Interviewer: The target is an Arm DNA-binding domain-containing protein from Mucilaginibacter, possibly just one domain of it: MIEKSFGYFFFLKQTKNKCDDVRFIYLKITVNGKSNEISTKRKCEPSKWDARSGRVNGSNVATKELNRFLNVFAMQVYQAKRWLMENKKEVSAQALKEVMTGNYGKPRIIS

The starting binder is a nanobody, numbered sequentially like the target: QVQLQESGGGLVQAGGSLRLSCAASERSLSEFNVGWFRQGPGKEREFAAAISALDGSTYYADSVKGRFTISRDNDKNTVYLQMNSLKPDDTAVYYCAAIFIVNDDLLRIRSKYHYWGQGTQVTVSS

Modelled complex:
């Protein structure tokens, strides 16, 4: 049996205006070499972002709250994965995104 | 694999208060968005309130806004629905439900919820 690879990380999405003070935080999910992305709809100044850890540097209340949000957001990936397995469905980056965004099982208009 | 259990229902006179509890077995509720739904006699199950796991944001149906308060106590692994100024129209079976979704707009939608409790009866007499 070939075990599936699975990973995720947070990153700041590049914008057209590189002088922007803040950028949106995205989650990238990869399963067996195929990826998908979900916006957290939260922003971070690039100077405060630790790309290695995928978290915000600092210890003030706002920073701790944002990092807690990111921790819970990441746990939603594991909950979606577990839900797919409980329902005997294939786990893929697209399926995980669909479960997490409430779009699982909807037909695509263009396939 | 998640078992949700409601408690705190009962009979109360109009104008009174009740606090419902939702507890989970085997798993922490701190990772779930939790919603409360209710089903009155002869009616479909409808949204009442929800609380986001991501940032603690709360959402209410218009019919309960200002009277009901949803809250979460992670230390007790419990979500509460405080119901004040109860009316006979609030008589229903109240269900807690859990969902792992990052779009809070969907927390009002019954069909999106992944896990459900068995319900607790609330009866408001005039």
């Amino acid at each position: 049996m070939i075990e599936k690879s699975f990973g995720y990380f947070f990153f700041l999405k590049q914008t057209k205006n590189k002088c922007d003070d803040v950028r949106f935080i995205y989650l990238k999910i990869t399963v067996n070499g195929k990826s998908n992305e979900i916006s957290t709809k939260r922003k971070c100044e690039p100077s405060k972002w630790d790309a290695r850890s995928g978290r915000v540097n600092g210890s003030n209340v706002a920073t701790k709250e944002l990092n807690r949000f990111l921790n819970v957001f990441a746990m939603q990936v594991y909950q979606a994965k577990r839900w797919l397995m409980e329902n005997k469905k294939e786990v893929s980056a697209q399926a995980l995104k669909e479960v997490m965004t409430g779009n699982y099982g909807k037909p695509r208009i263009i396939s | 694999q998640v078992q949700l259990q409601e408690s705190g229902g009962g009979l109360v006179q109009a104008g009174g208060s009740l606090r419902l509890s939702c507890a989970a077995s085997e798993r922490s509720l701190s990772e779930f968005n939790v919603g409360w739904f209710r089903q009155g006699p002869g009616k479909e199950r409808e949204f009442a309130a929800a609380i986001s796991a991501l940032d603690g944001s709360t959402y209410y149906a218009d019919s309960v806004k200002g009277r009901f308060t949803i809250s979460r106590d992670n230390d007790k692994n419990t979500v509460y629905l405080q119901m004040n100024s109860l009316k006979p129209d609030d008589t229903a079976v109240y269900y807690c439900a859990a969902i792992f979704i990052v779009n809070d707009d969907l927390l009002r939608i019954r069909s999106k919820y992944h896990y459900w409790g068995q319900g607790t009866q609330v009866t408001v007499s005039s």

How does it sit?

Designer: Mostly against the target's helices. The binder's CDR1 meets Met75, Gln76, Gln79 and Arg82. In CDR2, Leu54 rests on the target's Phe69, Val72 and Phe73, while CDR3 reaches from Phe73, Trp83 and Glu86 to the stretch from Met100 to Gly102. All structures are computed, and every change in binding reflects a model's assessment of the interface, not a measurement. Each variant is compared with the reference, the best design so far, initially this one.

Interviewer: What does F100M do in CDR3?

Designer: It is predicted to bind more weakly. The binder's Phe100 lies against the target's Gln79, Ala80 and Trp83, and methionine loses Ala80. A flexible chain probably fills this space less well than a flat ring.

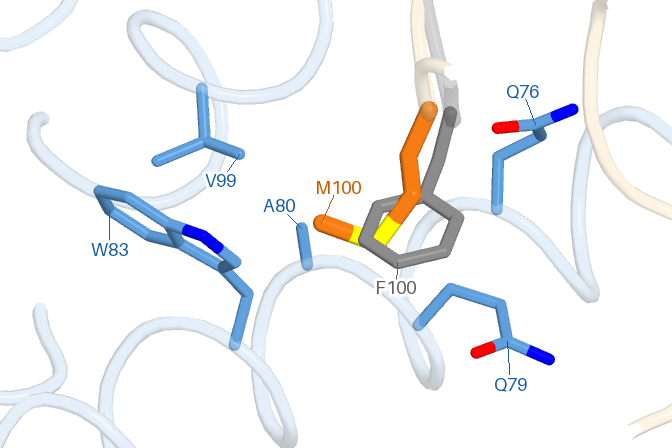
F100M near the target's Gln79, Ala80 and Trp83, with the old side chain gray, the new one orange and target residues blue. Here and below, any dashes link polar atoms that lie close in one sampled model; the description keeps to bonds found in a majority of the models.

Interviewer: And Y115N, in the same loop?

Designer: That is predicted to be very damaging. The binder's Tyr115 hydrogen-bonds to the target's Glu86, whereas the variant has no reliable placement. Asparagine may be too short to make that bond.

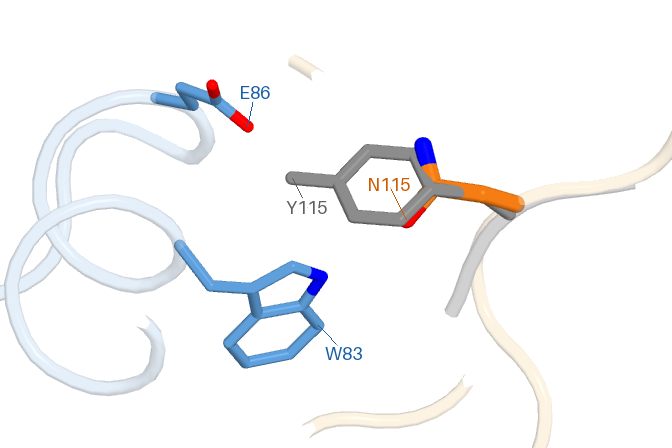
Y115N laid onto the reference pose, with the target's Trp83 and Glu86.

Interviewer: What about I101L with K112N, both in CDR3?

Designer: The pair is predicted to bind worse. Leucine keeps isoleucine's contacts with the target's Met100 and Thr101 but loses Gly102. Asparagine replaces lysine's hydrogen bond to the Gly102 backbone with one to the target's Lys106, removing a close pairing of positive charges. Losing hold of Gly102 may outweigh that relief, though neither edit is isolated.

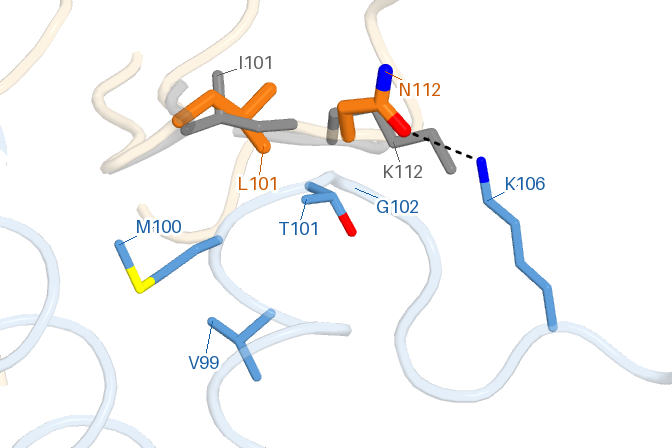
I101L and K112N beside the target's Met100, Thr101, Gly102 and Lys106.

Interviewer: How does L54D with F100V fare?

Designer: It is predicted to bind far more weakly, and the model cannot place it with confidence. One edit brings charge to the target's greasy patch around Phe69, and the other shrinks the side chain facing its Trp83. Either could be responsible.

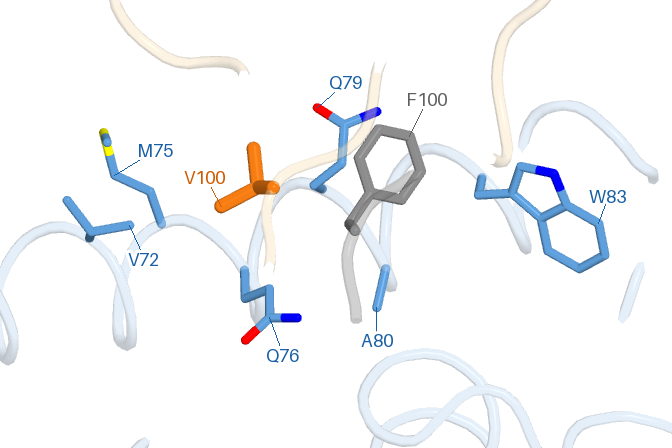
F100V with the target's Gln76, Gln79, Ala80 and Trp83.

Interviewer: And F100Y alone?

Designer: This is predicted to be very harmful, leaving no dependable pose. Tyrosine adds only a hydroxyl, so I infer that the space by the target's Ala80 and Trp83 has little room for an extra polar group.

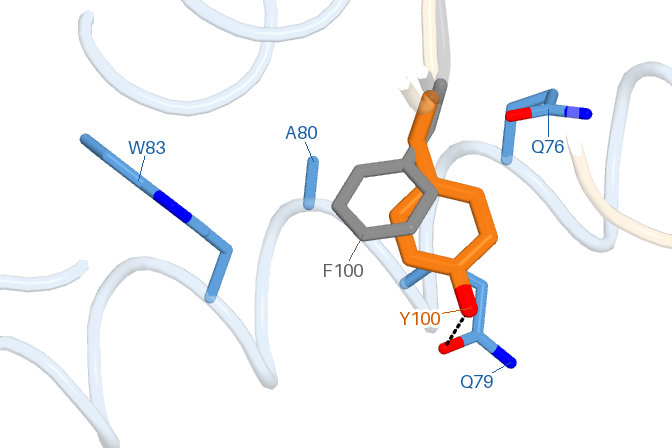
F100Y among the target's Gln76, Gln79, Ala80 and Trp83.

Interviewer: What happens with N103I in CDR3?

Designer: It is predicted to be harmless, with no real gain, so the reference stays. Asparagine grazes the target's Lys41 and Met100, while isoleucine settles against Thr101. An added contact need not improve a design.

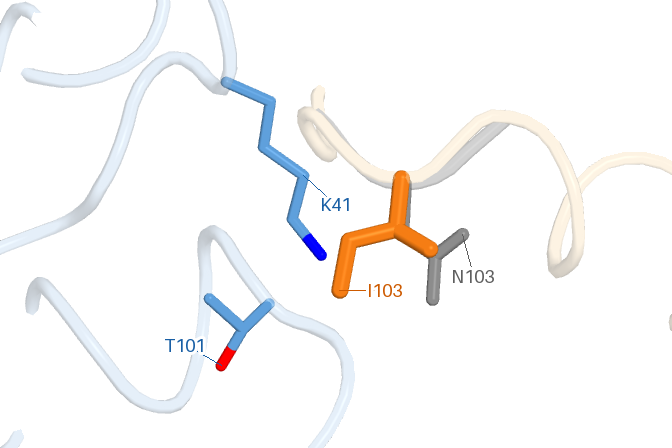
N103I near the target's Lys41 and Thr101.

Interviewer: What about S28T with E31V in CDR1?

Designer: Together they are predicted to bind more tightly, and this becomes the reference. Threonine brushes the target's Gln79 and Arg82, where serine has no steady contact. Valine keeps glutamate's contact with the target's Met75 and backbone hydrogen bond to Gln76, but lies against Gln79 instead of hydrogen-bonding to it.

The binder's Leu54 and Phe100 also gain contact with that Gln76, while its Val102 loses it and its Arg27 loses a bond to Gln79. Closer nonpolar packing may explain the gain, but neither edit can take sole credit.

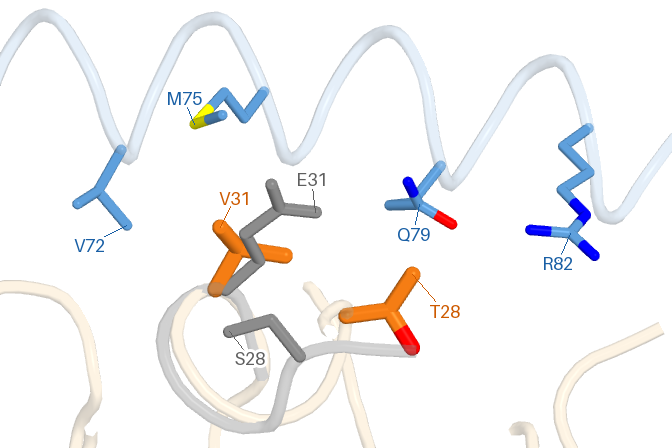
S28T and E31V beside the target's Val72, Met75, Gln79 and Arg82.

Interviewer: And N33L, also in CDR1?

Designer: Binding is predicted to be worse. Asparagine lightly touches the target's Gln76, and leucine finds no steady partner, although the binder's Leu106 gains contact with the target's Gly102. A small polar group may suit this spot better.

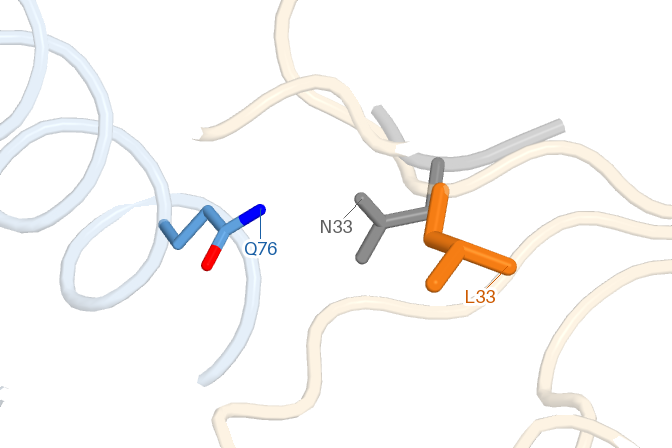
N33L near the target's Gln76.

Interviewer: What does A53K do in CDR2?

Designer: It is predicted to be highly damaging. Alanine's backbone hydrogen-bonds to the target's Arg68. Lysine leans on Val72 instead, and the binder's Leu54 loses the target's Gln76. A long, positive side chain may disturb the loop's seating.

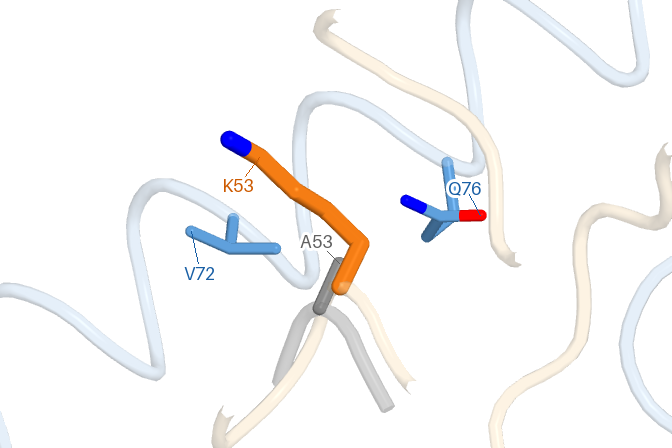
A53K with the target's Val72 and Gln76.

Interviewer: How about F32P in CDR1?

Designer: It is predicted to be tolerated, about level with the reference, which stays. Proline gives up the ring's contact with the target's Gln79. The binder's Phe100 loses the target's Ala80 and Trp83, and Val102 replaces Leu54 against the target's Gln76. The contacts don't explain why this costs so little.

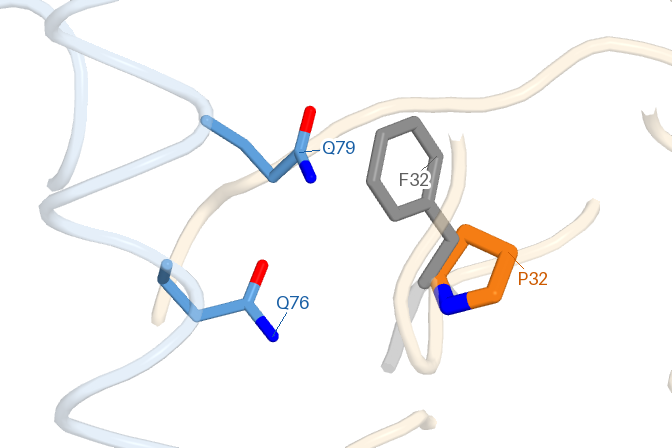
F32P near the target's Gln76 and Gln79.

Interviewer: And V31R with F100E?

Designer: That variant is predicted to bind far worse, with no trustworthy pose. Charges replace the valine against the target's Met75 and the ring against its Ala80, Trp83 and Val99. Burying glutamate there is probably costly, but arginine's share is unknown.

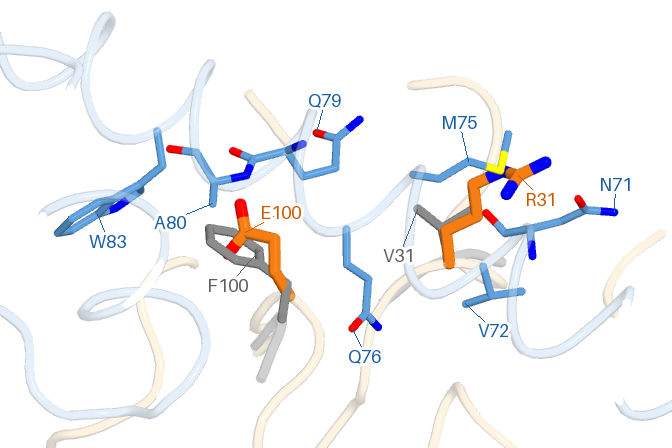
V31R and F100E laid onto the reference pose, with the target's Met75, Gln76, Gln79 and Trp83.

Interviewer: What about F32Q?

Designer: Predicted binding is essentially unchanged, so it isn't kept. Glutamine hydrogen-bonds to the target's Gln79 in place of the ring's packing, and the binder's Asn33 bonds to Gln76. The binder's Phe100 loses the target's Gln76, Ala80 and Val99. As with proline, the ring at 32 seems dispensable.

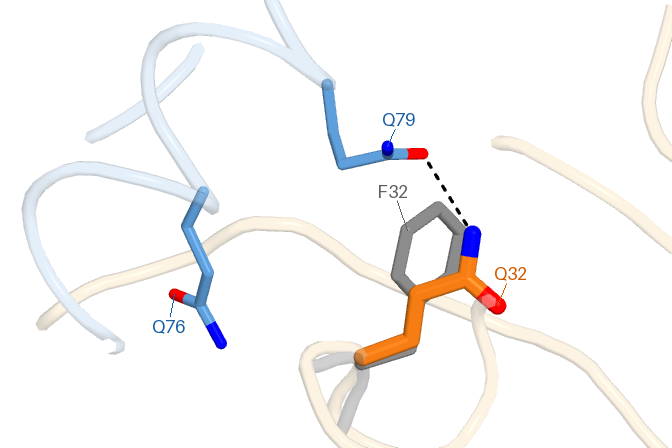
F32Q beside the target's Gln76 and Gln79.

Interviewer: How does V102E fare in CDR3?

Designer: It is predicted to bind much more weakly, and its placement becomes uncertain. Valine sits against the target's Phe73 and makes a backbone-to-backbone hydrogen bond with its Met100. Such a nonpolar setting probably cannot compensate for stripping water from glutamate.

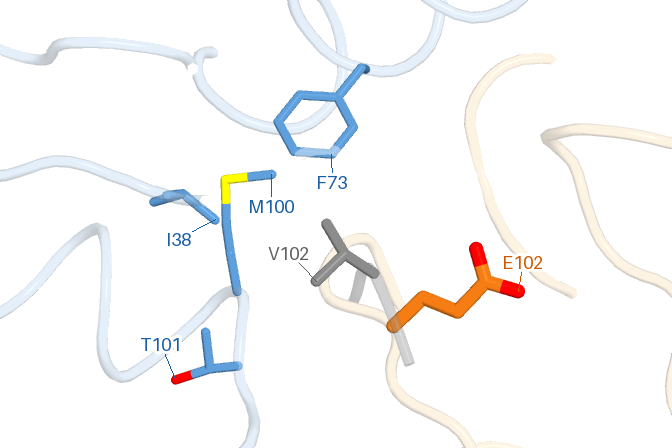
V102E laid onto the reference pose, with the target's Ile38, Phe73, Met100 and Thr101.

Interviewer: And L106E, further along?

Designer: The edit is predicted to be severely harmful, with no convincing pose. Leucine only skims the target's Thr101 and Gly102, so contacts hardly explain it. Perhaps it supports the shape of CDR3.

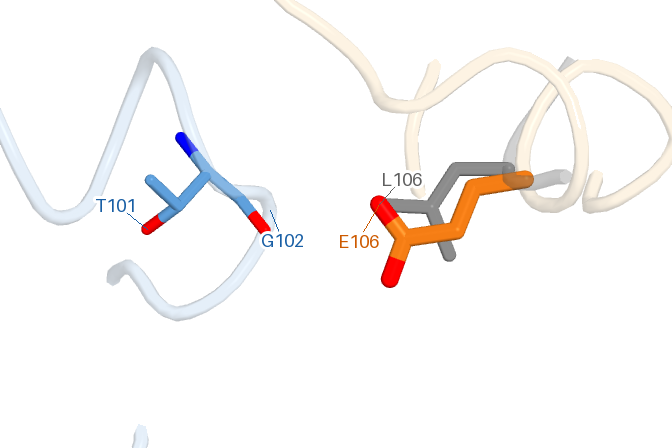
L106E laid onto the reference pose, with the target's Thr101 and Gly102.

Interviewer: What does D104S do in that loop?

Designer: It is predicted to be helpful, and joins S28T and E31V in the reference. Neither aspartate nor serine steadily touches the target, so the effect looks indirect. The binder's Val31 and Asn33 gain packing and a hydrogen bond, respectively, with the target's Gln76. The binder's Val102 reaches the target's Lys41, while Phe100 loses the target's Val99.

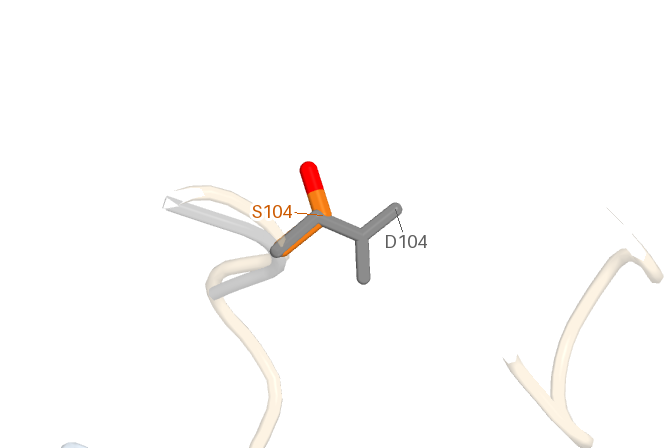
D104S, with no target residue close enough to draw.

Interviewer: How about L54I in CDR2?

Designer: It is predicted to bind much worse. Leucine touches the target's Phe69, Val72, Phe73 and Gln76, but isoleucine keeps only Phe69. The contacts just gained with the target's Gln76 and Lys41 also go. The two side chains are the same size, so branching next to the backbone probably spoils the fit.

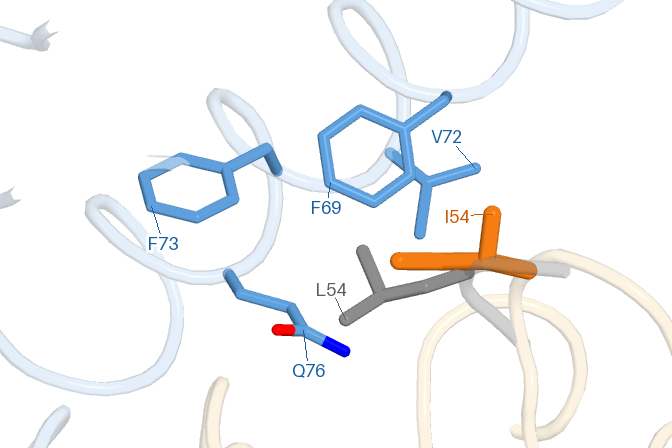
L54I with the target's Phe69, Val72, Phe73 and Gln76.

Interviewer: And N33E in CDR1?

Designer: That is predicted to be damaging, although glutamate retains the hydrogen bond to the target's Gln76. Among other shifts, the binder's Gln1, Val31 and Ile101 lose the target's Glu86, Gln76 and Met100, respectively. Given leucine's result too, asparagine's compact, neutral amide may fit best.

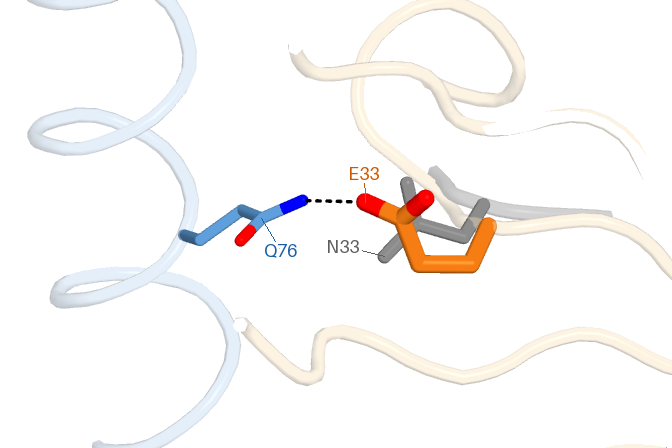
N33E beside the target's Gln76.

Interviewer: What about I99N in CDR3?

Designer: It is predicted to be advantageous, and becomes the reference. Neither side chain has a steady target contact. The binder's Val31 shifts its packing from the target's Gln76 to Gln79, Phe100 regains the target's Val99, and Asn33 and Gln1 each lose a contact. Similar shifts accompany N33E, so they don't explain the gain.

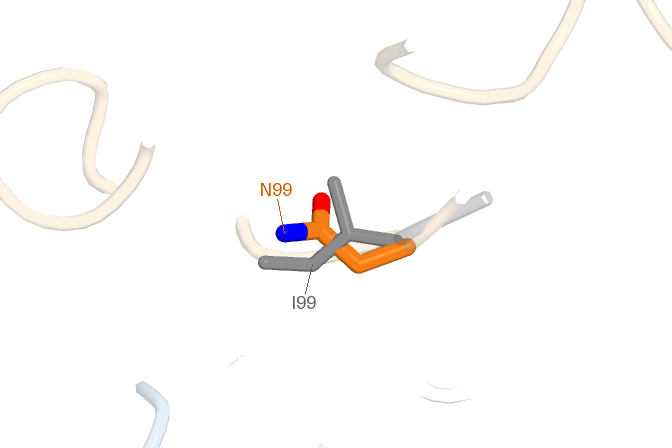
I99N, with no target residue close enough to draw.

Interviewer: Which design is best overall?

Designer: The one carrying S28T, E31V, I99N and D104S. It has a confidently modelled interface and is predicted to bind far better than the start: QVQLQESGGGLVQAGGSLRLSCAASERTLSVFNVGWFRQGPGKEREFAAAISALDGSTYYADSVKGRFTISRDNDKNTVYLQMNSLKPDDTAVYYCAANFIVNSDLLRIRSKYHYWGQGTQVTVSS

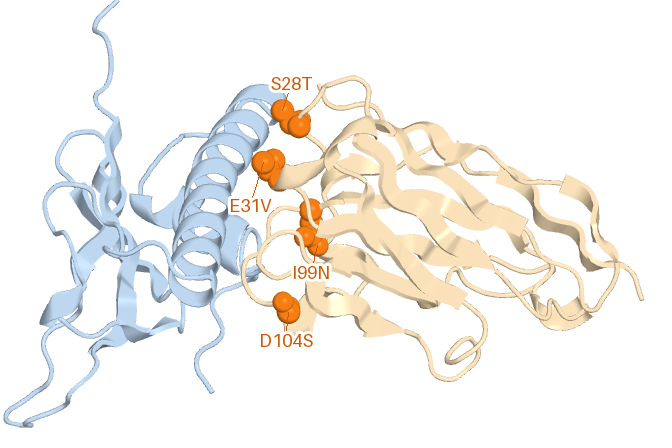
The final complex, with the target pale blue, the binder pale orange and side chains that differ from the start as orange spheres.

Interviewer: So what does this target want from a binder?

Designer: The predictions favor precisely shaped nonpolar side chains: leucine at binder position 54 for the target's Phe69, Val72 and Phe73, phenylalanine at 100 for its Ala80 and Trp83, and valine at 102 for its Phe73 and Met100. Tyrosine at 115 reaches the target's Trp83 and Glu86.

Around that core, they favor keeping the binder's Ala53, Asn33 and Leu106, and Ile101 with Lys112. They also favor Thr28 with Val31, and small, neutral polar residues at 99 and 104. Positions 32 and 103 allow some freedom. They disfavor new charges at 33, 53, 102 or 106, and even modest changes of shape at 54 or 100.